# Mutating a minibinder against a Halomonas DUF4129 domain-containing protein

The target is a DUF4129 domain-containing protein from Halomonas.

Target sequence: MADILSWTSLAMTGAGLFVGHILGRKQEKDNRNYHALVPIKEKLYAALDNKRDYVGWQAPTEEDIHRAIARLSKKKALKLSPLFSEYIDAQTFCLRTSEYGEPDFTVEQMSRYRQAADDLLKNL

Starting binder sequence: KKIIKIIIKIFITTFIIAILIIKIVTISNKIRFLQQELRLTRRRSPRFRRRIRRKIRKLKRKKRRYKKRLRKEIKKLSKLIKKAKK

Co-folded model of the target and the binder:
């Protein structure tokens, strides 16, 4: 009787320590990742709310993304890496200007950028 | 010999309960973050809020499934502890 209660107590103590360890680590990481991504989310919502033929000042820059990556956990940064890369690549084409300062990109390149921005926002 | 099997089953059931609790709390935290994200979209197109609410509904359904399984495992553990006392 006492030995059975001892084994049950050991199981509950072990389970409690396991749950506490996992949740504590996960909560801190999830909070950090959330706060790192909020600035990018705000900018993406603003940029996608208005349909523009150009990259506006409201959109996240490459620097904004690098700042977010620096604050993200390694696992989260790796998961989002293809979406960040596609966004930066698509944005770069849409920032090109001619010698006379006119936009030097196509409607198709702008469409790629809008899709990259929306795909990024959906997965944040 | 029979009592050893019951003790093993108690350990396994306790571990499953622990995993289910972790999953439920994780989903609750995801829902909380999505609810905070709704506030970021207050002045934006309703389509963004609809998208977020859909994600919240999916997570709430998943959470209910885990809670149902958790109740079953707690009942199982209670029965196993009663058997062990005999």
């Amino acid at each position: 009787m006492a030995d059975i209660l001892s084994w049950t107590s050991l199981a509950m103590t072990g389970a409690g320590l396991f749950v506490g360890h996992i949740l504590g680590r996960k909560q801190e990481k999830d909070n950090r990742n959330y706060h790192a991504l909020v600035p990018i989310k705000e900018k993406l919502y603003a940029a996608l709310d208005n349909k523009r033929d150009y990259v506006g000042w409201q959109a996240p820059t490459e620097e904004d993304i690098h700042r977010a990556i620096a604050r993200l956990s390694k696992k989260k940064a790796l998961k989002l890496s293809p979406l960040f890369s596609e966004y930066i690549d698509a944005q770069t084409f849409c920032l090109r200007t001619s010698e006379y300062g006119e936009p030097d990109f196509t409607v198709e390149q702008m469409s790629r950028y809008r899709q990259a921005a929306d795909d990024l926002l959906k997965n944040l | 010999k029979k009592i050893i099997k019951i003790i093993i089953k108690i350990f396994i059931t306790t571990f499953i309960i622990a995993i289910l609790i972790i999953k439920i709390v994780t989903i609750s935290n995801k829902i909380r973050f999505l609810q905070q994200e709704l506030r970021l979209t207050r002045r934006r197109s309703p389509r963004f809020r609809r998208r977020i609410r859909r994600k919240i509904r999916k997570l709430k359904r998943k959470k209910r499934r885990y809670k149902k399984r958790l109740r079953k495992e707690i009942k199982k553990l209670s029965k196993l502890i009663k058997k062990a006392k005999k």

All the structures and binding outcomes here come from computation, and none has been measured.

## The binder's first helix and the target from F18 to Y45

Step 1 mutates the binder from I to M at position 22 and E to L at position 37. This variant is predicted to bind far less strongly than the starting design, which remains the current lead. In the lead, binder I22 sits against a hydrophobic patch made of target F18, V19, I22 and L23. Binder E37 forms a salt bridge with target K41 and a hydrogen bond with target Y45, neither of which a leucine side chain can make. The variant cannot be placed reliably on the target, so either mutation could be responsible.

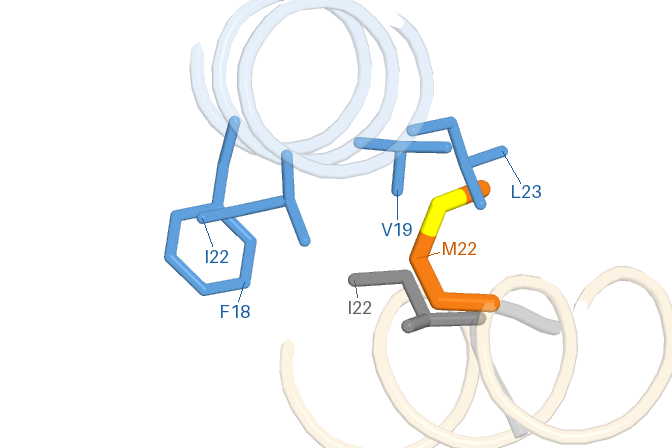
I to M at position 22, overlaid on the earlier design's pose beside target F18, V19, I22 and L23, with the old side chain gray, the new one orange and target residues blue. The close-ups each come from a single predicted structure, whose polar contacts are dashed; only those that persist from model to model count as bonds in the text.

Step 2 brings N to Q at position 29 and A to G at position 84. For this variant, predicted affinity rises, and it becomes the current lead. Binder N29 hydrogen-bonds to target Q27, whereas Q29 only grazes it, and binder position 84 hardly reaches the target before or after. The gains lie elsewhere: binder I10 now rests on target I4 and T8, and binder I81 on target T8. The helices may settle differently, but neither mutation can be credited alone.

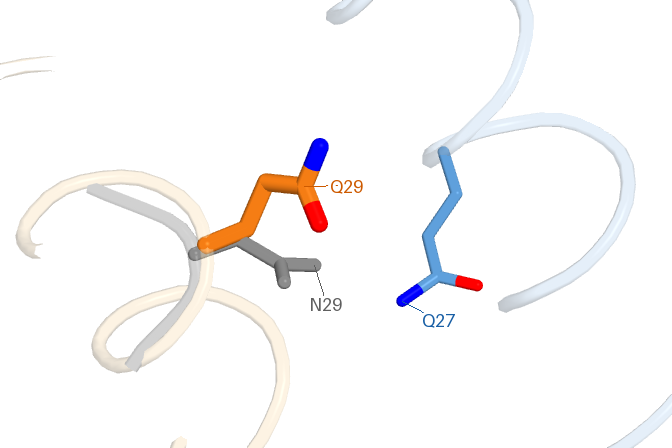
N to Q at position 29, with target Q27.

Step 3 modifies the binder through E to D at position 37, T to N at position 41 and I to K at position 81. Predicted affinity falls, so the lead stands. The shorter D37 keeps the salt bridge to target K41 and switches its hydrogen bond from target Y45 to Y34. Binder N41 and K81 still meet target Y45 and T8, respectively, though their polar ends may suit that packing less well. Nearby, binder L40 loses target E42, and binder R44 loses its salt bridge to target D49.

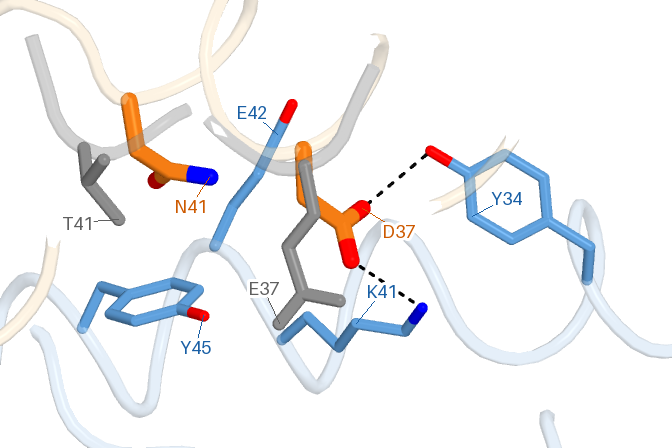
E to D at position 37 and T to N at position 41, with target Y34, K41, E42 and Y45.

Step 4 tries I to K at position 3 and T to A at position 41. In the model, this variant seems to bind less strongly than the current lead, and it is dropped. Binder I3 brushes target I4, while K3 finds no lasting partner. A41 lies against target Y45 as threonine does, but binder R44 stops packing against target A46 and D49. That looser fit in the loop may contribute, although the contacts do not single out either mutation.

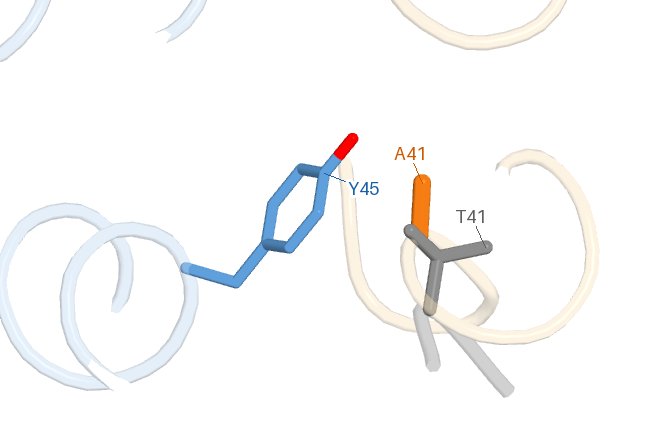
T to A at position 41, with target Y45.

Step 5 combines V to M at position 25, E to Q at position 37 and K to E at position 55. Computed affinity falls steeply relative to the current lead, and none is kept. In the lead, binder V25 touches target L23, and binder K55 hydrogen-bonds to the backbone of target K122. Glutamine at 37 removes the charge that pairs with target K41. That is a plausible cost, but the variant has no trustworthy bound structure to check it against.

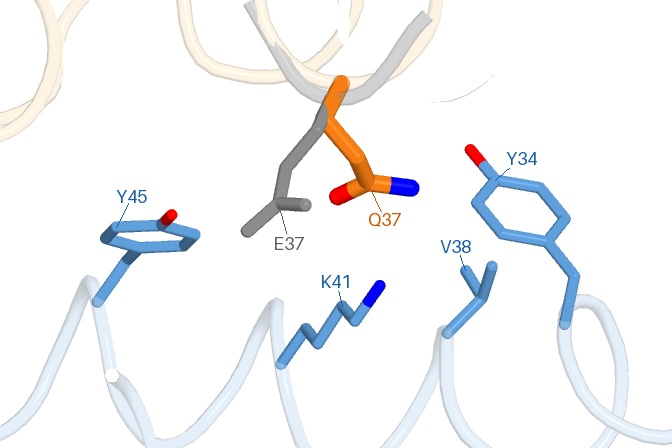
E to Q at position 37, overlaid on the earlier design's pose beside target Y34, V38, K41 and Y45.

## Around the binder's loop and the target's N-terminal end

Step 6 alters the binder through V to Y at position 25, L to E at position 40 and F to M at position 48. Its predicted affinity falls sharply, leaving the lead unchanged. Y25 still contacts target L23, but E40 puts a negative charge beside target E42, where leucine simply packs. On the second helix, F48 spans target Y45, L48, D49 and L121, while M48 reaches only Y45 and L48. Charge repulsion and the loss of a broad ring are both likely contributors.

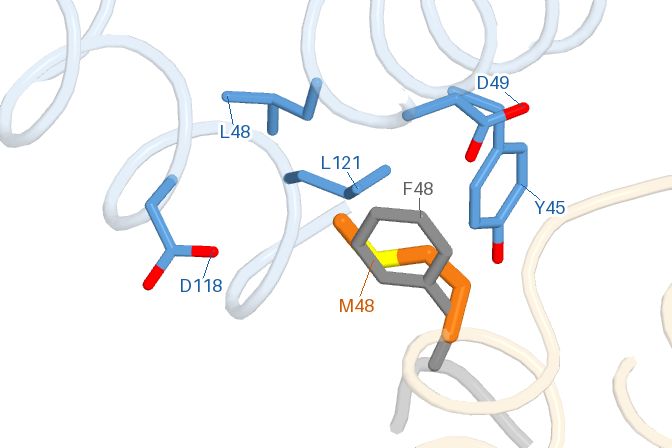
F to M at position 48, with target Y45, L48, D49, D118 and L121.

Step 7 introduces V to K at position 25, R to F at position 44 and S to K at position 45. The variant is expected to bind about as strongly as the current lead, which stays. F44 covers target Y45, A46 and D49 as arginine does, without the salt bridge to D49. K45 keeps a backbone hydrogen bond to target D49 and adds further contact with it, while K25 still leans on target L23. The salt bridge therefore looks replaceable, though K45 may be compensating.

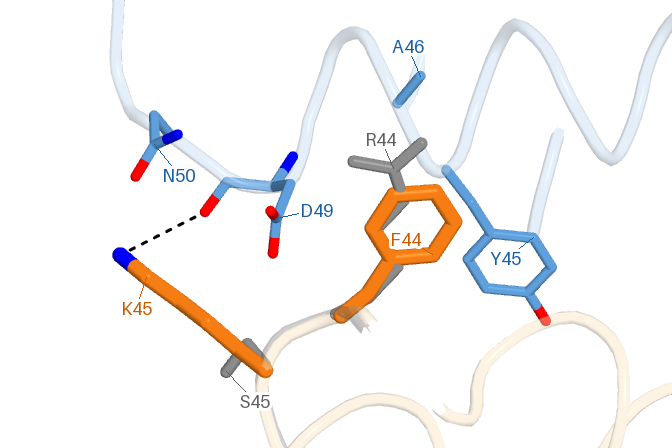
R to F at position 44 and S to K at position 45, with target Y45, A46, D49 and N50.

Step 8 pairs F to M at position 11 with L to E at position 77. For this pair, modelled affinity falls far below the current lead's, and both are discarded. In the lead, binder F11 lies across target W7, L10 and A11, a nonpolar surface well suited to a ring, and binder L77 skims target M12. Removing the ring or bringing a charge near this surface could hurt, but no dependable binding mode emerges to show which.

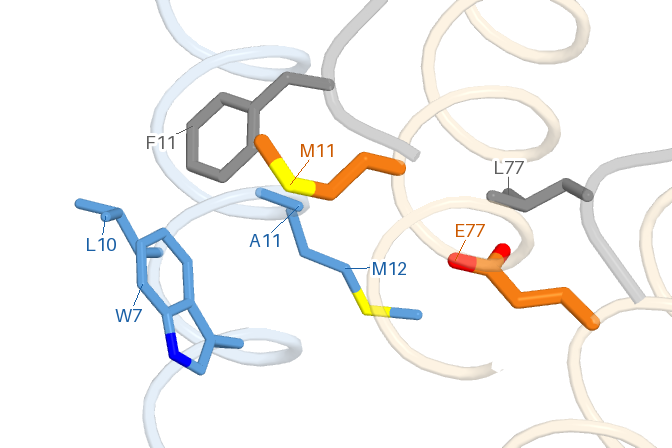
F to M at position 11 and L to E at position 77, with target W7, L10, A11 and M12.

Step 9 changes the binder through E to D at position 37, T to A at position 41 and R to Y at position 44. Predicted affinity rises, and all three enter the current lead. D37 holds the salt bridge to target K41 and trades target Y45 for packing and a hydrogen bond with Y34. A41 stays on target Y45, and Y44 lays its ring over target Y45, A46 and D49. Binder L40 also gains target V38 and Y45, perhaps because smaller neighbours let it approach.

D37 and A41 each appear in a weaker variant, in steps 3 and 4. A mutation that fares poorly in one combination can still belong in another.

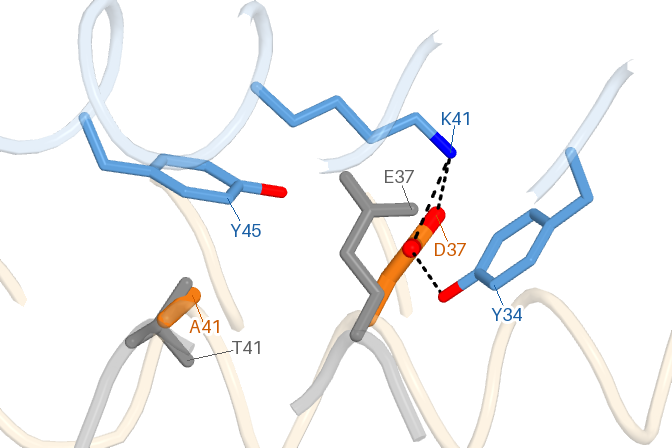
E to D at position 37 and T to A at position 41, with target Y34, K41 and Y45.

Step 10 makes F to G at position 15 and K to Q at positions 85 and 86. The prediction is that this variant binds about as strongly as the current lead, so nothing is carried forward. Glycine gives up the contact between binder F15 and target F18. Binder K85 packs against target L5, which Q85 only brushes, and position 86 has no stable partner either way. These contacts appear to be peripheral.

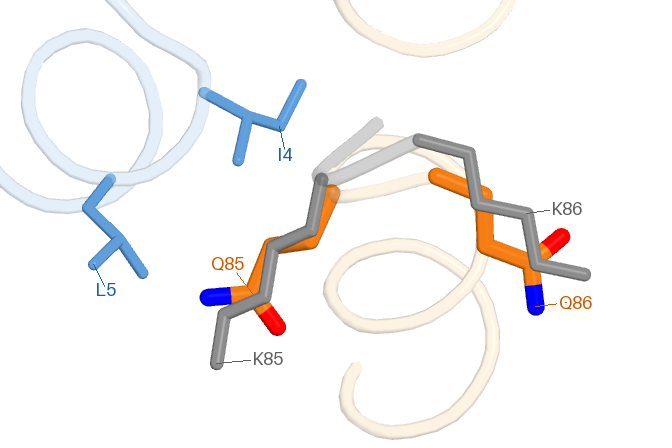
K to Q at positions 85 and 86, with target I4 and L5.

## The surfaces around target Y34 and W7

Step 11 tests I to Y at position 10 and F to R at position 33. Predicted affinity falls by a wide margin, and the current lead is retained. Binder F33 covers target D30, N31 and Y34, whereas R33 hydrogen-bonds to N31 and packs only against Y34. Y10 leaves target I4, reaches target A11 and hydrogen-bonds to the backbone of target T8, while binder I7 loses target W7. The new hydrogen bonds apparently fail to repay the packing lost at the two sites.

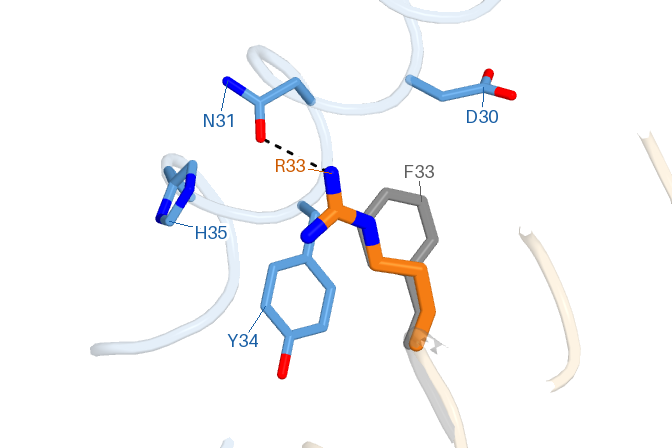
F to R at position 33, with target D30, N31, Y34 and H35.

Step 12 modifies the binder through I to V at position 21, F to W at position 33 and Y to M at position 44. Its computed affinity falls, and the variant is set aside. Position 21 makes only glancing contact with target V19 in both designs, and W33 reproduces the contacts of F33. The visible loss is around the loop, where M44 misses target A46 and binder F48 loses target D49. This points toward the missing ring at 44, without clearing the bulkier tryptophan.

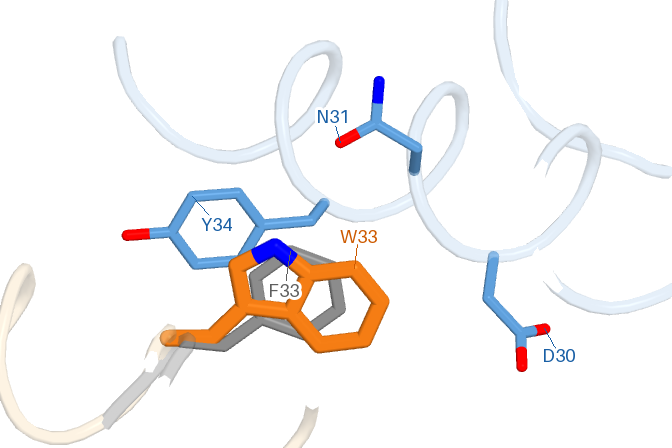
F to W at position 33, with target D30, N31 and Y34.

Step 13 uses I to M at position 7 and T to I at position 14. As modelled, the variant seems to bind about as strongly as the current lead and does not replace it. M7 keeps target W7 and adds target I4, while I14 meets the same target A11 and M12 as threonine. Binder F11 loses target L10, which may offset any benefit from the extra nonpolar surface.

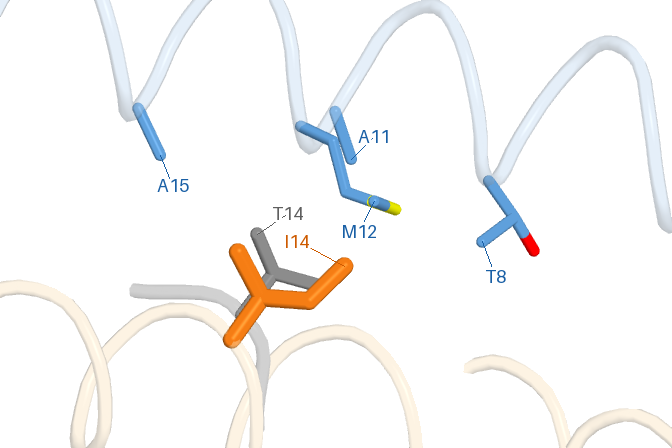
T to I at position 14, with target T8, A11, M12 and A15.

Step 14 repeats T to I at position 14, now with K to Q at position 85. For this variant, expected affinity stays level, and the lead is unchanged. Again I14 rests on target A11 and M12, and again binder F11 loses target L10. Q85 loosens the contact with target L5, while binder I3 gains target I4. Taken together, steps 13 and 14 suggest that a more hydrophobic position 14 buys little.

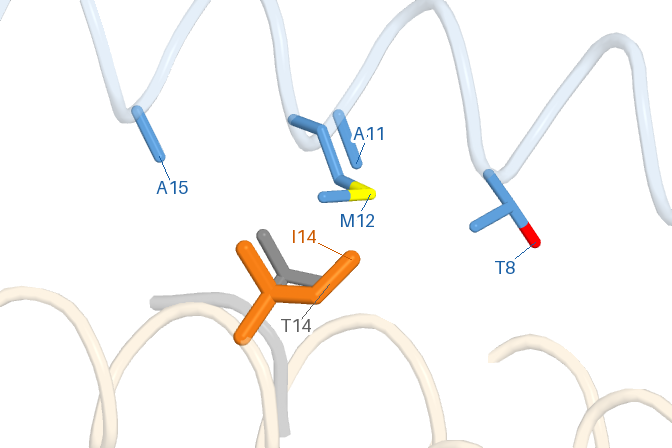
T to I at position 14, shown in this variant beside target T8, A11, M12 and A15.

Step 15 alters the binder through L to N at position 20, Q to M at position 36 and K to Q at position 86. Predicted affinity holds steady, and the lead stays. Positions 20 and 86 make no lasting contact with the target before or after. M36 lies against target Y34 just as Q36 does, which suggests that a side chain of similar reach is enough there, polar or otherwise.

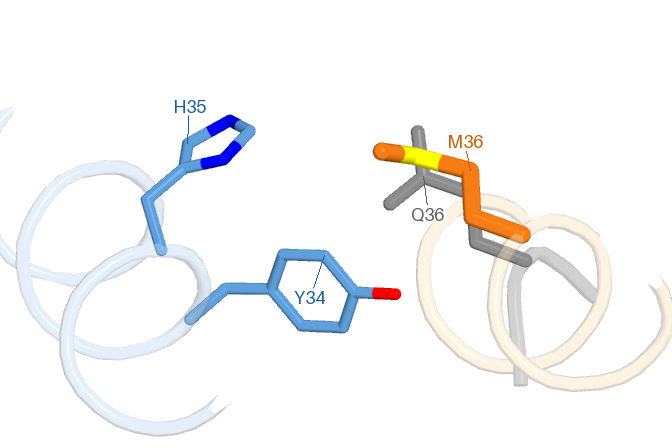
Q to M at position 36, with target Y34 and H35.

## Target Y45 and the neighbouring D118 and K122

Step 16 applies T to V at position 26, D to E at position 37 and R to I at position 47. This variant is predicted to bind less strongly than the current lead and is not kept. V26 preserves the packing against target K26. E37 swings back from target Y34 to Y45, and binder L40 loses target V38, undoing part of the arrangement from step 9. I47 also forfeits arginine's hydrogen bond to the backbone of target L48. The change at either 37 or 47 could explain the decline.

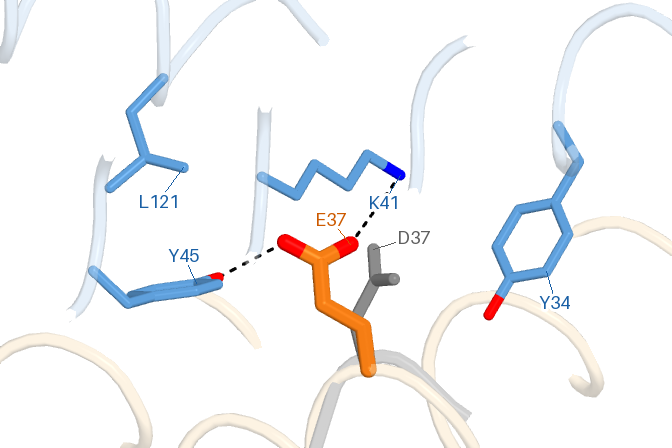
D to E at position 37, with target Y34, K41, Y45 and L121.

Step 17 combines A to F at position 41, Y to Q at position 44 and R to H at position 51. Modelled affinity falls relative to the current lead, which stands. F41 reaches target K41 and E42 as well as Y45, but it may crowd its neighbours, since binder D37 stops packing against target K41 and binder L40 loses target V38. Q44 retains only target Y45. H51 gives up the salt bridge to target D118, although binder R47 takes it over.

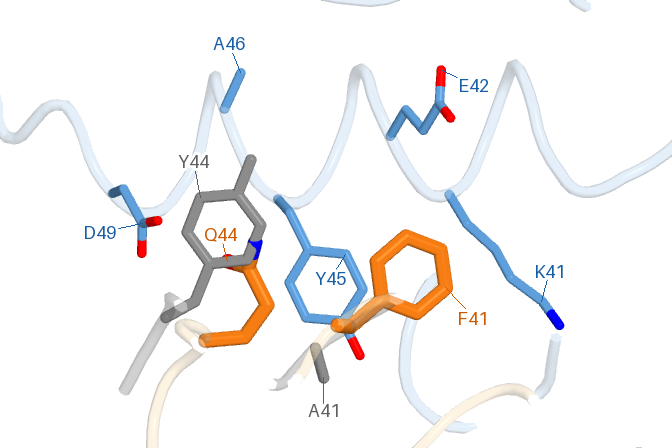
Y to Q at position 44 and A to F at position 41, with target K41, E42, Y45, A46 and D49.

## The whole interface

The best design overall comes from step 9. It carries N to Q at position 29, E to D at position 37, T to A at position 41, R to Y at position 44 and A to G at position 84. It is predicted to bind more strongly than the start, with a confidently modelled interface.

Final binder sequence: KKIIKIIIKIFITTFIIAILIIKIVTISQKIRFLQQDLRLARRYSPRFRRRIRRKIRKLKRKKRRYKKRLRKEIKKLSKLIKKGKK

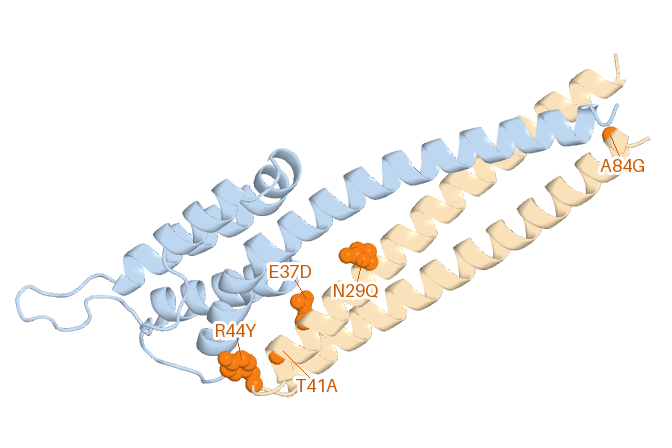
The final complex, with the target pale blue, the binder pale orange and the side chains that differ from the start as orange spheres.

The predictions favor a long hydrophobic face on the binder's first helix, with F11 against target W7, I22 against the patch from target F18 to L23, and F33 against target Y34. Next comes an acid at binder position 37 to pair with target K41. The best combination has aspartate there, leucine at 40, a small residue at 41 and an aromatic ring at 44 covering target Y45, A46 and D49. On the second helix, the predictions favor keeping F48 against target L48 and L121, along with the polar contacts of binder R47, R51 and K55.

Binder positions 14, 15, 20, 36, 85 and 86 appear tolerant of the mutations tried. The predictions disfavor variants that neutralize position 37, put an acid at 40 beside target E42, or replace the rings at 11, 33, 44 or 48 with flexible chains. Because every step changes several residues together, each of these preferences is an inference from combinations.